# Mutating a minibinder against a cyclic nucleotide-binding protein

The target was a cyclic nucleotide-binding protein from Pseudomonadota.

Target sequence: MSERFDFTKMFRGDEEVRALKAGDVLFREGDPGDLMYVVKSGDMEIMVRNHVLEQAGPGCIVGELALVDNSPRSATVTAVTDCEVIPIDRRGFTFMIQNTPFFALHVMGVLADRLRGMNVRPLAD

Starting binder sequence: HEESKEEKKKKKKLLKFLLLILKLLPEAIRKAIKKVFKKILKKPGLTKKEIRKAFEKEAENIENEEDREIYKMMVKSDKFIDFIYNLKEALQ

Here is the predicted structure of the unmutated complex.
């Protein structure tokens, strides 16, 4: 389990926030998109082909692969509770990495958790 | 067990994302991280402690003091080492 994310070390409080109600879909598998999102509050779930792969709470990052290439979204992300997310484009990502070393470490932590899940497989399939 | 096509594709995209992050760091830090990562990829079975040691040793080769201090902070982080360790495992 990840530790509670401290937004005051990474965000100044003037960032654009997008609100979602429980049940709202942030994006669907196959959608185009060029933004990643950081969950500010609430809980979201990540689904591929109608299977829930991951739960995403405050501090989690979704949609980050959009910053790598123009591929369609690889998953559907849905709000489980009312949520707030911070949209980040390529330019915003660049700015944050270059000015906030804690953000780079946080992103690496999230990616480590995802890689760990991919490396560990149930023996029962 | 053989990885599915989709799992390999996702791991490759995560590597590309790491390379994106590295590209945005100061050149000296990026070069140091790439140098050490290349070395540890050639050595199977390294522990997190051994990986951290390899990264820490490279700090002395960074001339700019500000860059060196940022690099030291990064490689001391468990988040960084965990990411490197799991990425190495995914690529093997």
């Amino acid at each position: 389990m990840s530790e509670r994310f401290d937004f005051t070390k990474m965000f100044r409080g003037d960032e654009e926030v997008r609100a979602l109600k429980a049940g709202d879909v942030l994006f669907r598998e196959g959608d185009p998109g060029d933004l990643m999102y950081v969950v500010k509050s609430g809980d979201m779930e990540i689904m591929v082909r109608n299977h829930v792969l991951e739960q995403a709470g405050p501090g989690c990052i979704v949609g980050e692969l959009a910053l790598v290439d123009n591929s369609p979204r690889s998953a559907t992300v849905t709000a489980v509770t009312d949520c707030e997310v911070i949209p980040i484009d390529r330019r915003g990502f660049t700015f944050m990495i270059q000015n906030t070393p804690f953000f780079a470490l946080h992103v690496m932590g999230v990616l480590a958790d995802r890689l760990r899940g991919m490396n560990v497989r149930p023996l029962a399939d | 067990h053989e990885e599915s096509k989709e799992e390999k594709k996702k791991k490759k995209k995560l590597l590309k994302f790491l390379l994106l992050i590295l590209k945005l760091l100061p050149e000296a830090i990026r070069k140091a991280i790439k140098k050490v990562f290349k070395k540890i990829l050639k050595k199977p079975g390294l522990t997190k402690k051994e990986i951290r040691k390899a990264f820490e040793k490279e700090a002395e080769n960074i001339e700019n003091e500000e860059d060196r201090e940022i690099y030291k902070m990064m490689v001391k982080s468990d988040k960084f080492i965990d990411f490197i360790y799991n990425l190495k495992e995914a690529l093997q």

All structures and binding effects described here were computed rather than measured, and experiments might show otherwise.

## p.Lys79Met and p.Phe80Leu

In binder helix 5, Lys79 lay against target Leu105 and Gly109, and Phe80 against target Met108. Mutating them to methionine and leucine, respectively, was instructive because it did not move predicted binding. Both new side chains kept the same partners, suggesting that aliphatic carbon was sufficient here. The starting design remained the incumbent, the best design so far.

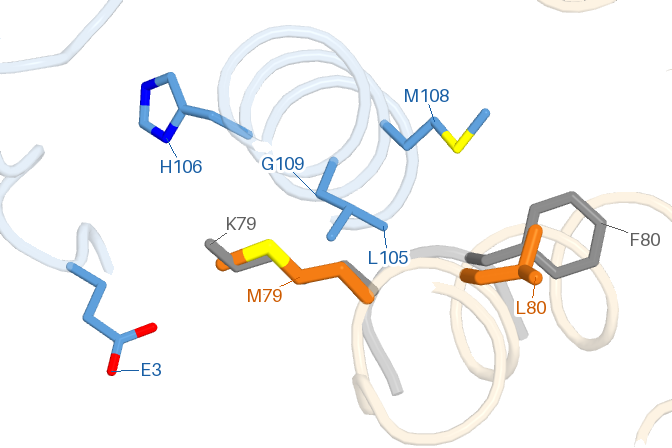
Mutations p.Lys79Met and p.Phe80Leu near target Leu105, Met108 and Gly109, with old side chains gray, new ones orange and target residues blue. Dashes in these pictures mark polar contacts in a single prediction; the text follows the consensus of the predictions, so the two can differ.

## p.Phe17Leu and p.Leu20Glu

In binder helix 1, Phe17 touched target Glu64, Val68, Phe93, Val107 and Leu111, while Leu20 touched target Leu67, Arg90 and Phe93. Per the model, p.Phe17Leu with p.Leu20Glu probably lowered affinity sharply. No reliable binding geometry emerged, and the variant was discarded. Shrinking an aromatic anchor and bringing a charge to a largely nonpolar patch could each have been costly, but their effects were not separated.

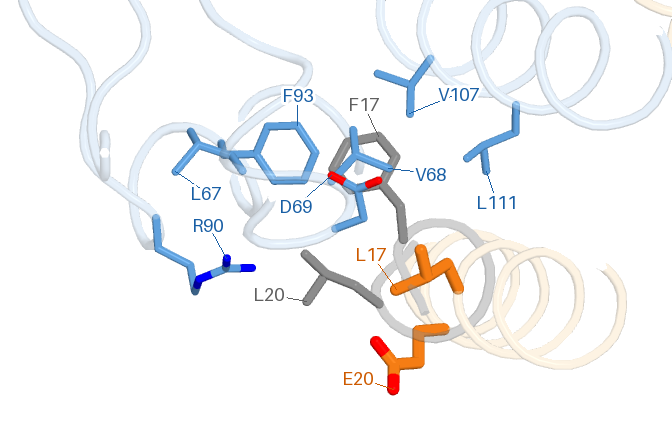
Mutations p.Phe17Leu and p.Leu20Glu with target Val68, Arg90, Phe93 and Leu111.

## p.Lys11Tyr and p.Leu14Trp

On the same binder helix, Lys11 rested on target Met118, and Leu14 on target Leu111 and Leu115. Together, p.Lys11Tyr and p.Leu14Trp were predicted to be unfavorable for binding, so the incumbent stood. The variant could not be placed on the target with confidence. One or both bulky rings may have crowded the target helix.

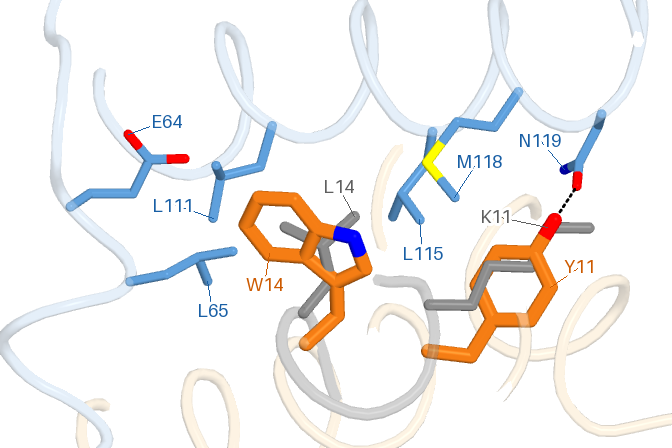
Mutations p.Lys11Tyr and p.Leu14Trp with target Leu111, Leu115 and Met118.

## p.Asn86Val

Asn86, in binder helix 5, contacted target Leu115 and Arg116 and made a backbone hydrogen bond to target Asn119. Under p.Asn86Val, predicted affinity went up, and this variant became the incumbent. The valine sat against target Ala112 and Leu115, a nonpolar surface that probably suited it better than an amide. Binder helix 1 also adjusted: Leu14 reached target Arg114, while Leu20 lost target Leu67 and Phe93.

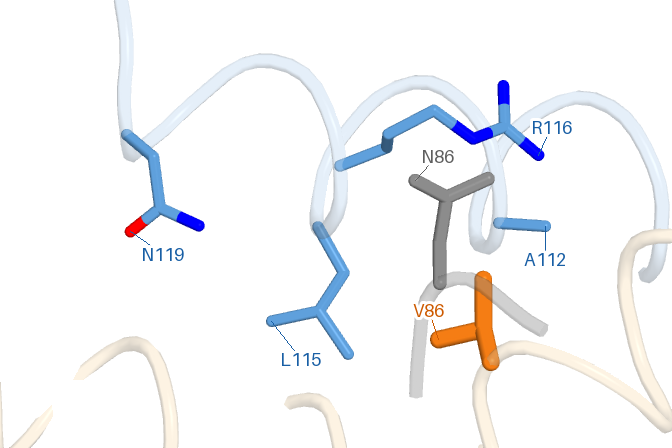
Mutation p.Asn86Val beside target Ala112, Leu115, Arg116 and Asn119.

## p.Ser77Phe

Ser77, in the binder loop before helix 5, touched target Leu105. Its mutation to phenylalanine merited a look because it impaired predicted binding, and it was not kept. The ring reached target Phe102 as well as Leu105, but binder Lys79 lost its own contact with that leucine. The loop may be better served by a small polar residue, even one that touches less of the target.

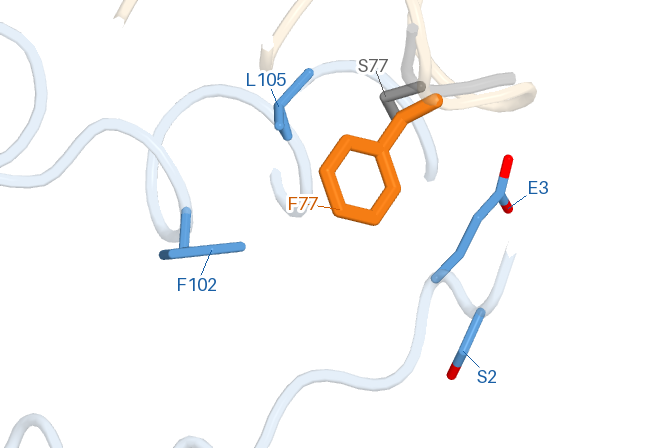
Mutation p.Ser77Phe near target Phe102 and Leu105.

## p.Ile21Trp and p.Phe83Ile

The incumbent's Ile21, in helix 1, met target Val107 and Met108, and its Phe83, in helix 5, met that same methionine. According to the model, p.Ile21Trp with p.Phe83Ile probably caused a large loss of affinity. The variant gave no dependable complex and was dropped. Tryptophan may have been too large and isoleucine too short, although neither could be blamed individually.

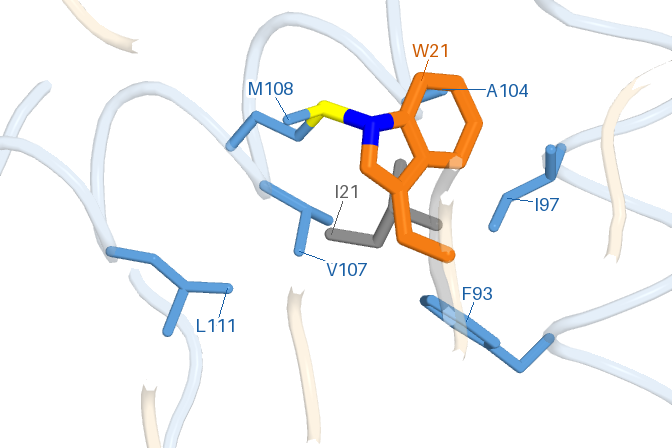
Mutation p.Ile21Trp among target Phe93, Ile97, Val107 and Met108.

## p.Pro26His

Binder Pro26, a loop residue, leaned on target Gln98. Histidine here was neutral for predicted binding and was not adopted. It only grazed the glutamine, which suggested that this contact contributed little.

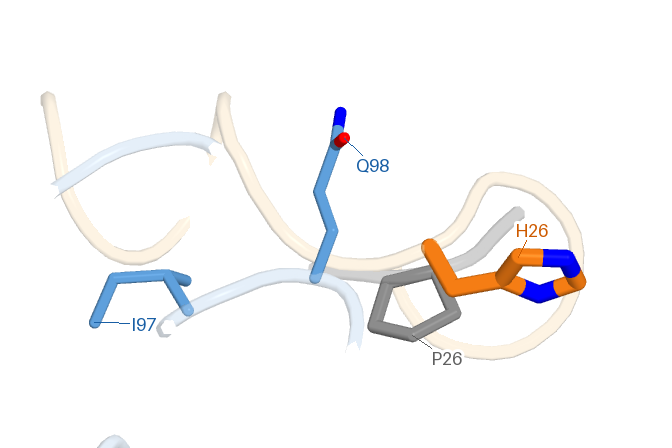
Mutation p.Pro26His beside target Ile97 and Gln98.

## p.Ser4Glu

Ser4, in the binder's N-terminal loop, had no lasting contact with the target. Under p.Ser4Glu, computed affinity held steady, leaving the incumbent in place. The glutamate found no stable partner either, so its charge presumably stayed in solvent.

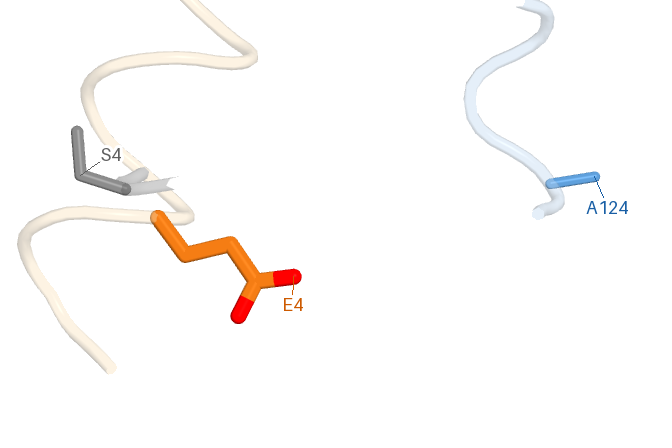
Mutation p.Ser4Glu with target Ala124.

## p.Lys10Leu

Lys10, in binder helix 1, only brushed target Val48, Leu53, Ser74 and Met118. Its replacement by leucine deserved attention because it improved predicted binding. Leucine settled against target Met118, while binder Glu6 reached target Arg49 and binder Glu7 hydrogen-bonded to the backbone of target Leu123. These mostly hydrophobic surroundings probably favored an uncharged side chain. The new incumbent carried p.Lys10Leu alongside p.Asn86Val.

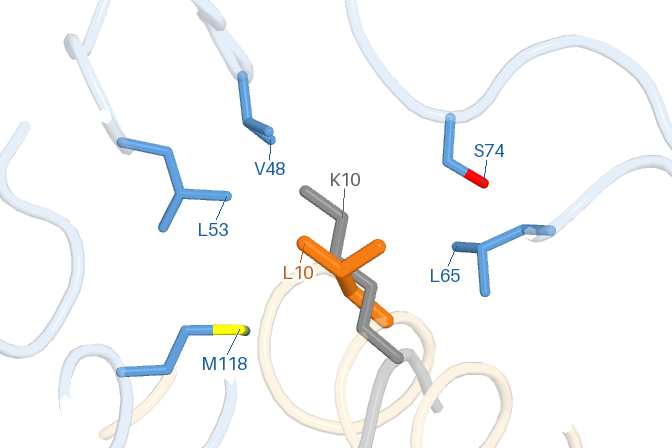
Mutation p.Lys10Leu among target Val48, Leu53, Ser74 and Met118.

## p.Ala90Leu

Ala90, in binder helix 5, made slight contact with target Leu115. Per the model, p.Ala90Leu probably did not alter affinity, so alanine stayed. Leucine engaged target Leu115, Val120 and Leu123, forming a main-chain hydrogen bond with the last. However, binder Glu7 lost its hold on target Pro122 and Leu123, so gains and losses may have cancelled.

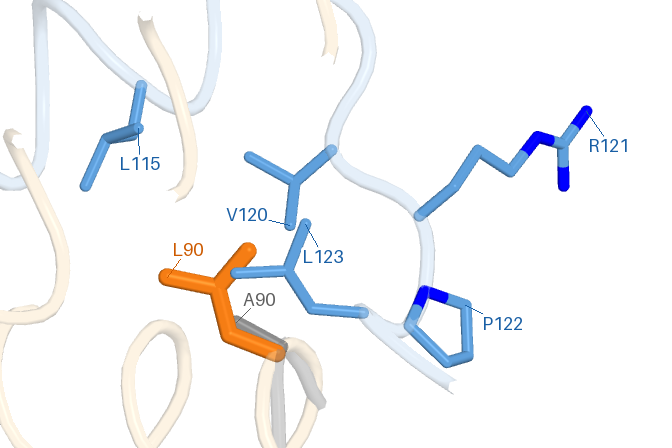
Mutation p.Ala90Leu near target Leu115, Val120 and Leu123.

## p.Leu14Phe

In the incumbent's helix 1, Leu14 contacted target Leu65, Leu111, Arg114 and Leu115. Phenylalanine at this position was computed to be neutral for binding and was not retained. The binder shifted, setting the ring against target Leu111, Ala112 and Leu115. The interface apparently absorbed the extra bulk by rearranging, with no net benefit.

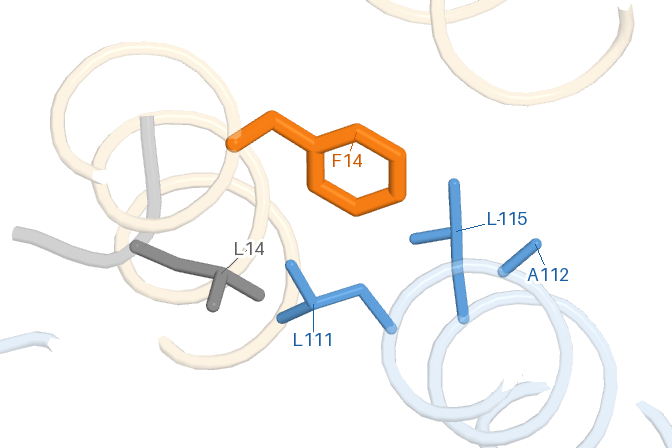
Mutation p.Leu14Phe with target Leu111, Ala112 and Leu115, the old binder superimposed on the new pose.

## p.Leu18Met and p.Ile21Val

Further along binder helix 1, Leu18 touched target Leu111, and Ile21 touched target Val107 and Met108. Under p.Leu18Met with p.Ile21Val, predicted affinity rose, and both mutations entered the incumbent.

Locally there was less contact: binder Met18 had no steady partner on the target, and Val21 kept only target Met108. The binder had moved, however. Its Leu10 gained target Arg114 and Leu115, and its Lys13 hydrogen-bonded to the backbone of target Leu65, while its Glu6 and Glu7 gave up contacts. The pair may have let the helix seat better, but neither mutation was tested alone.

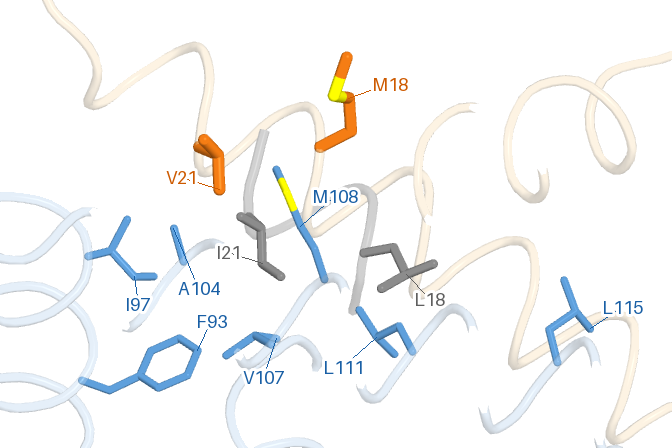
Mutations p.Leu18Met and p.Ile21Val with target Val107, Met108 and Leu111.

## p.Phe83Val

Phe83, in binder helix 5, now lay against target Met108 and Leu111. Its mutation to valine was informative because it weakened predicted binding, and phenylalanine was kept. Valine reached only target Met108. Among other rearrangements, binder Met74 and Phe80 both lost target Leu105. A short, β-branched side chain probably filled this space poorly and disturbed the neighboring packing.

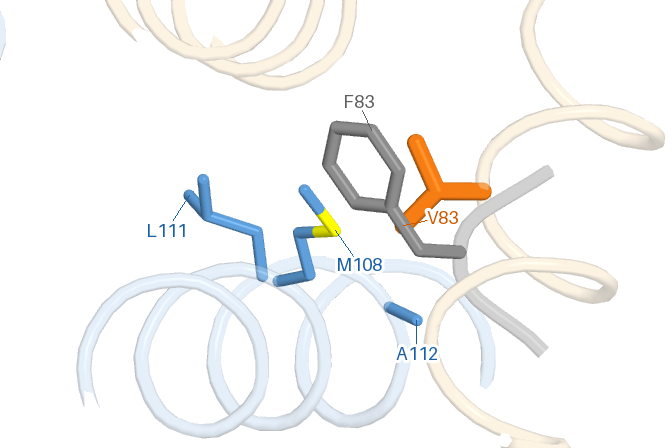
Mutation p.Phe83Val beside target Met108, Leu111 and Ala112.

## p.Asp78Glu

Asp78, in binder helix 5, made no persistent target contact. The model indicated that p.Asp78Glu probably left affinity unchanged, and the incumbent stood. Glutamate preserved the charge and scarcely reached target Glu3, consistent with a position outside the main interface.

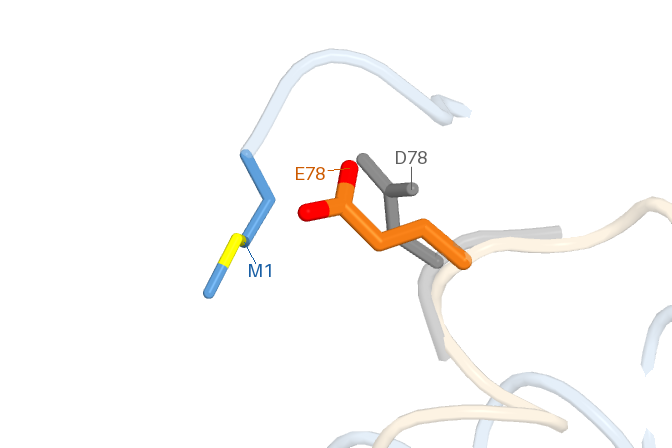
Mutation p.Asp78Glu with target Met1.

## p.Leu24Phe and p.Phe83Met

Leu24, in binder helix 1, touched target Thr94, Ile97 and Gln98, while Phe83, in binder helix 5, touched target Met108 and Leu111. Combined, p.Leu24Phe and p.Phe83Met were neutral for modelled binding, and neither was carried forward. The binder shifted, its Phe24 retaining target Thr94 and Ile97 and its Met83 retaining target Met108.

Like valine, methionine at position 83 missed target Leu111, so that loss alone was unlikely to explain the valine result. Its longer, unbranched chain may have replaced the ring better, although compensation by binder Phe24 could not be excluded.

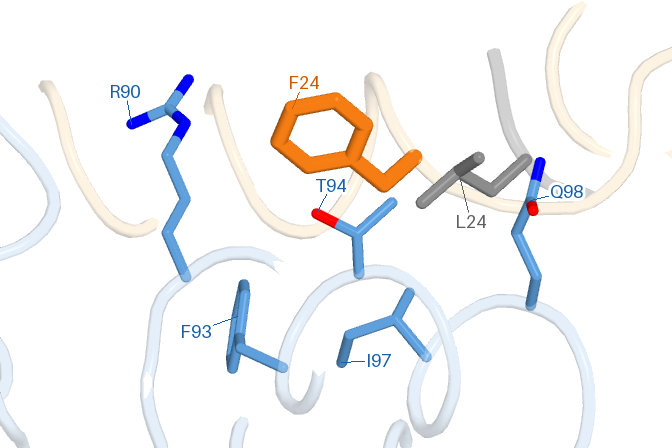
Mutation p.Leu24Phe near target Thr94, Ile97 and Gln98.

## p.Asp82Gln

Asp82, in binder helix 5, formed a salt bridge with target Arg116 but also lay near the negatively charged target Asp113. Under p.Asp82Gln, predicted affinity stayed level, and aspartate was retained. Glutamine rested on target Ala112 and Arg116. Removing the charge probably removed an attraction and a repulsion together.

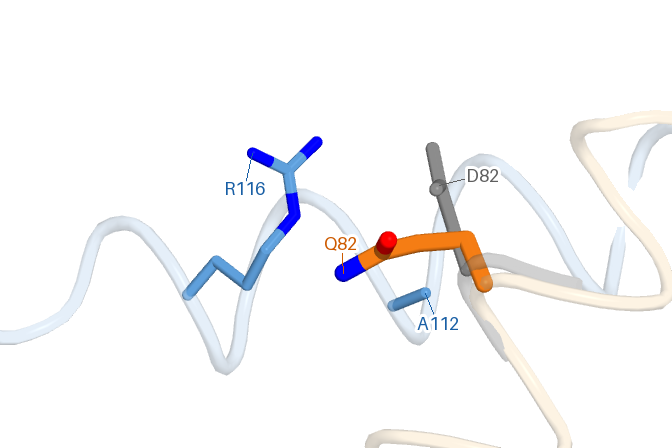
Mutation p.Asp82Gln beside target Ala112 and Arg116.

## p.Glu7Arg

Glu7, in the incumbent's helix 1, only skimmed target Leu115 and Met118. Reversing its charge with arginine was notable because predicted binding did not move, and the mutation was not kept. Arginine lay against both residues and hydrogen-bonded to target Asn119, while binder Met74 lost target Leu105. The cost of ordering a long, flexible side chain may have offset the new interactions.

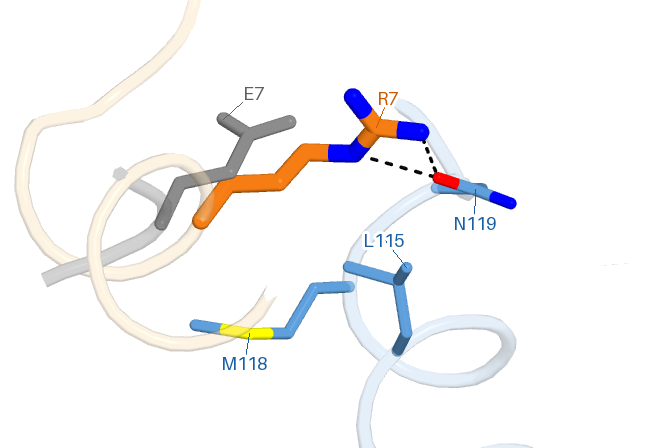
Mutation p.Glu7Arg near target Leu115, Met118 and Asn119.

## The design with p.Lys10Leu, p.Leu18Met, p.Ile21Val and p.Asn86Val

The best design overall combined these four mutations and was predicted to bind far better than the starting design, with a confidently modelled interface.

Final binder sequence: HEESKEEKKLKKKLLKFMLLVLKLLPEAIRKAIKKVFKKILKKPGLTKKEIRKAFEKEAENIENEEDREIYKMMVKSDKFIDFIYVLKEALQ

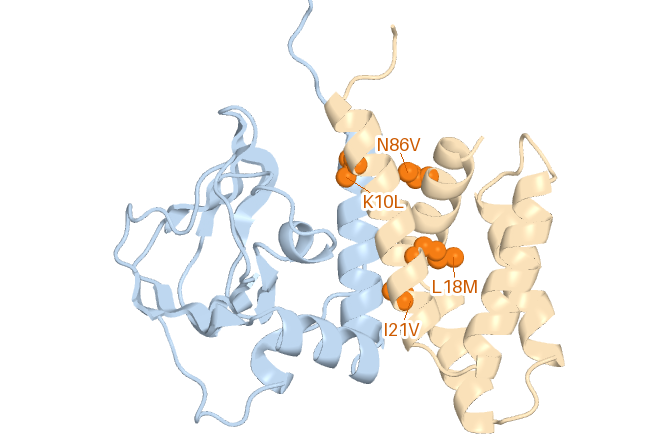
The final complex, with the target pale blue, the binder pale orange and side chains that differ from the start as orange spheres.

The predictions favored a binder that covered the target's hydrophobic stretch of Leu105, Met108, Leu111, Leu115 and Met118, together with nearby Val68 and Ile97. On binder helix 1, this meant leucines at 10, 14, 20 and 24 around an aromatic Phe17, with Met18 and Val21 favored as a pair. Binder Lys13 supplied polar contacts, including a salt bridge to target Asp69, but was never varied. On binder helix 5, the predictions favored a large hydrophobic residue at 83 and a compact nonpolar one at 86, whereas the charge at 82 appeared dispensable.

The changes to avoid in the binder were valine at 83, phenylalanine at loop position 77, and the pairs that placed tryptophan at 14 or 21 or combined a smaller residue 17 with a charged residue 20. Added contacts at peripheral positions 7 and 90 brought no predicted gain, suggesting that the fit of the hydrophobic center mattered more than the reach of the edges.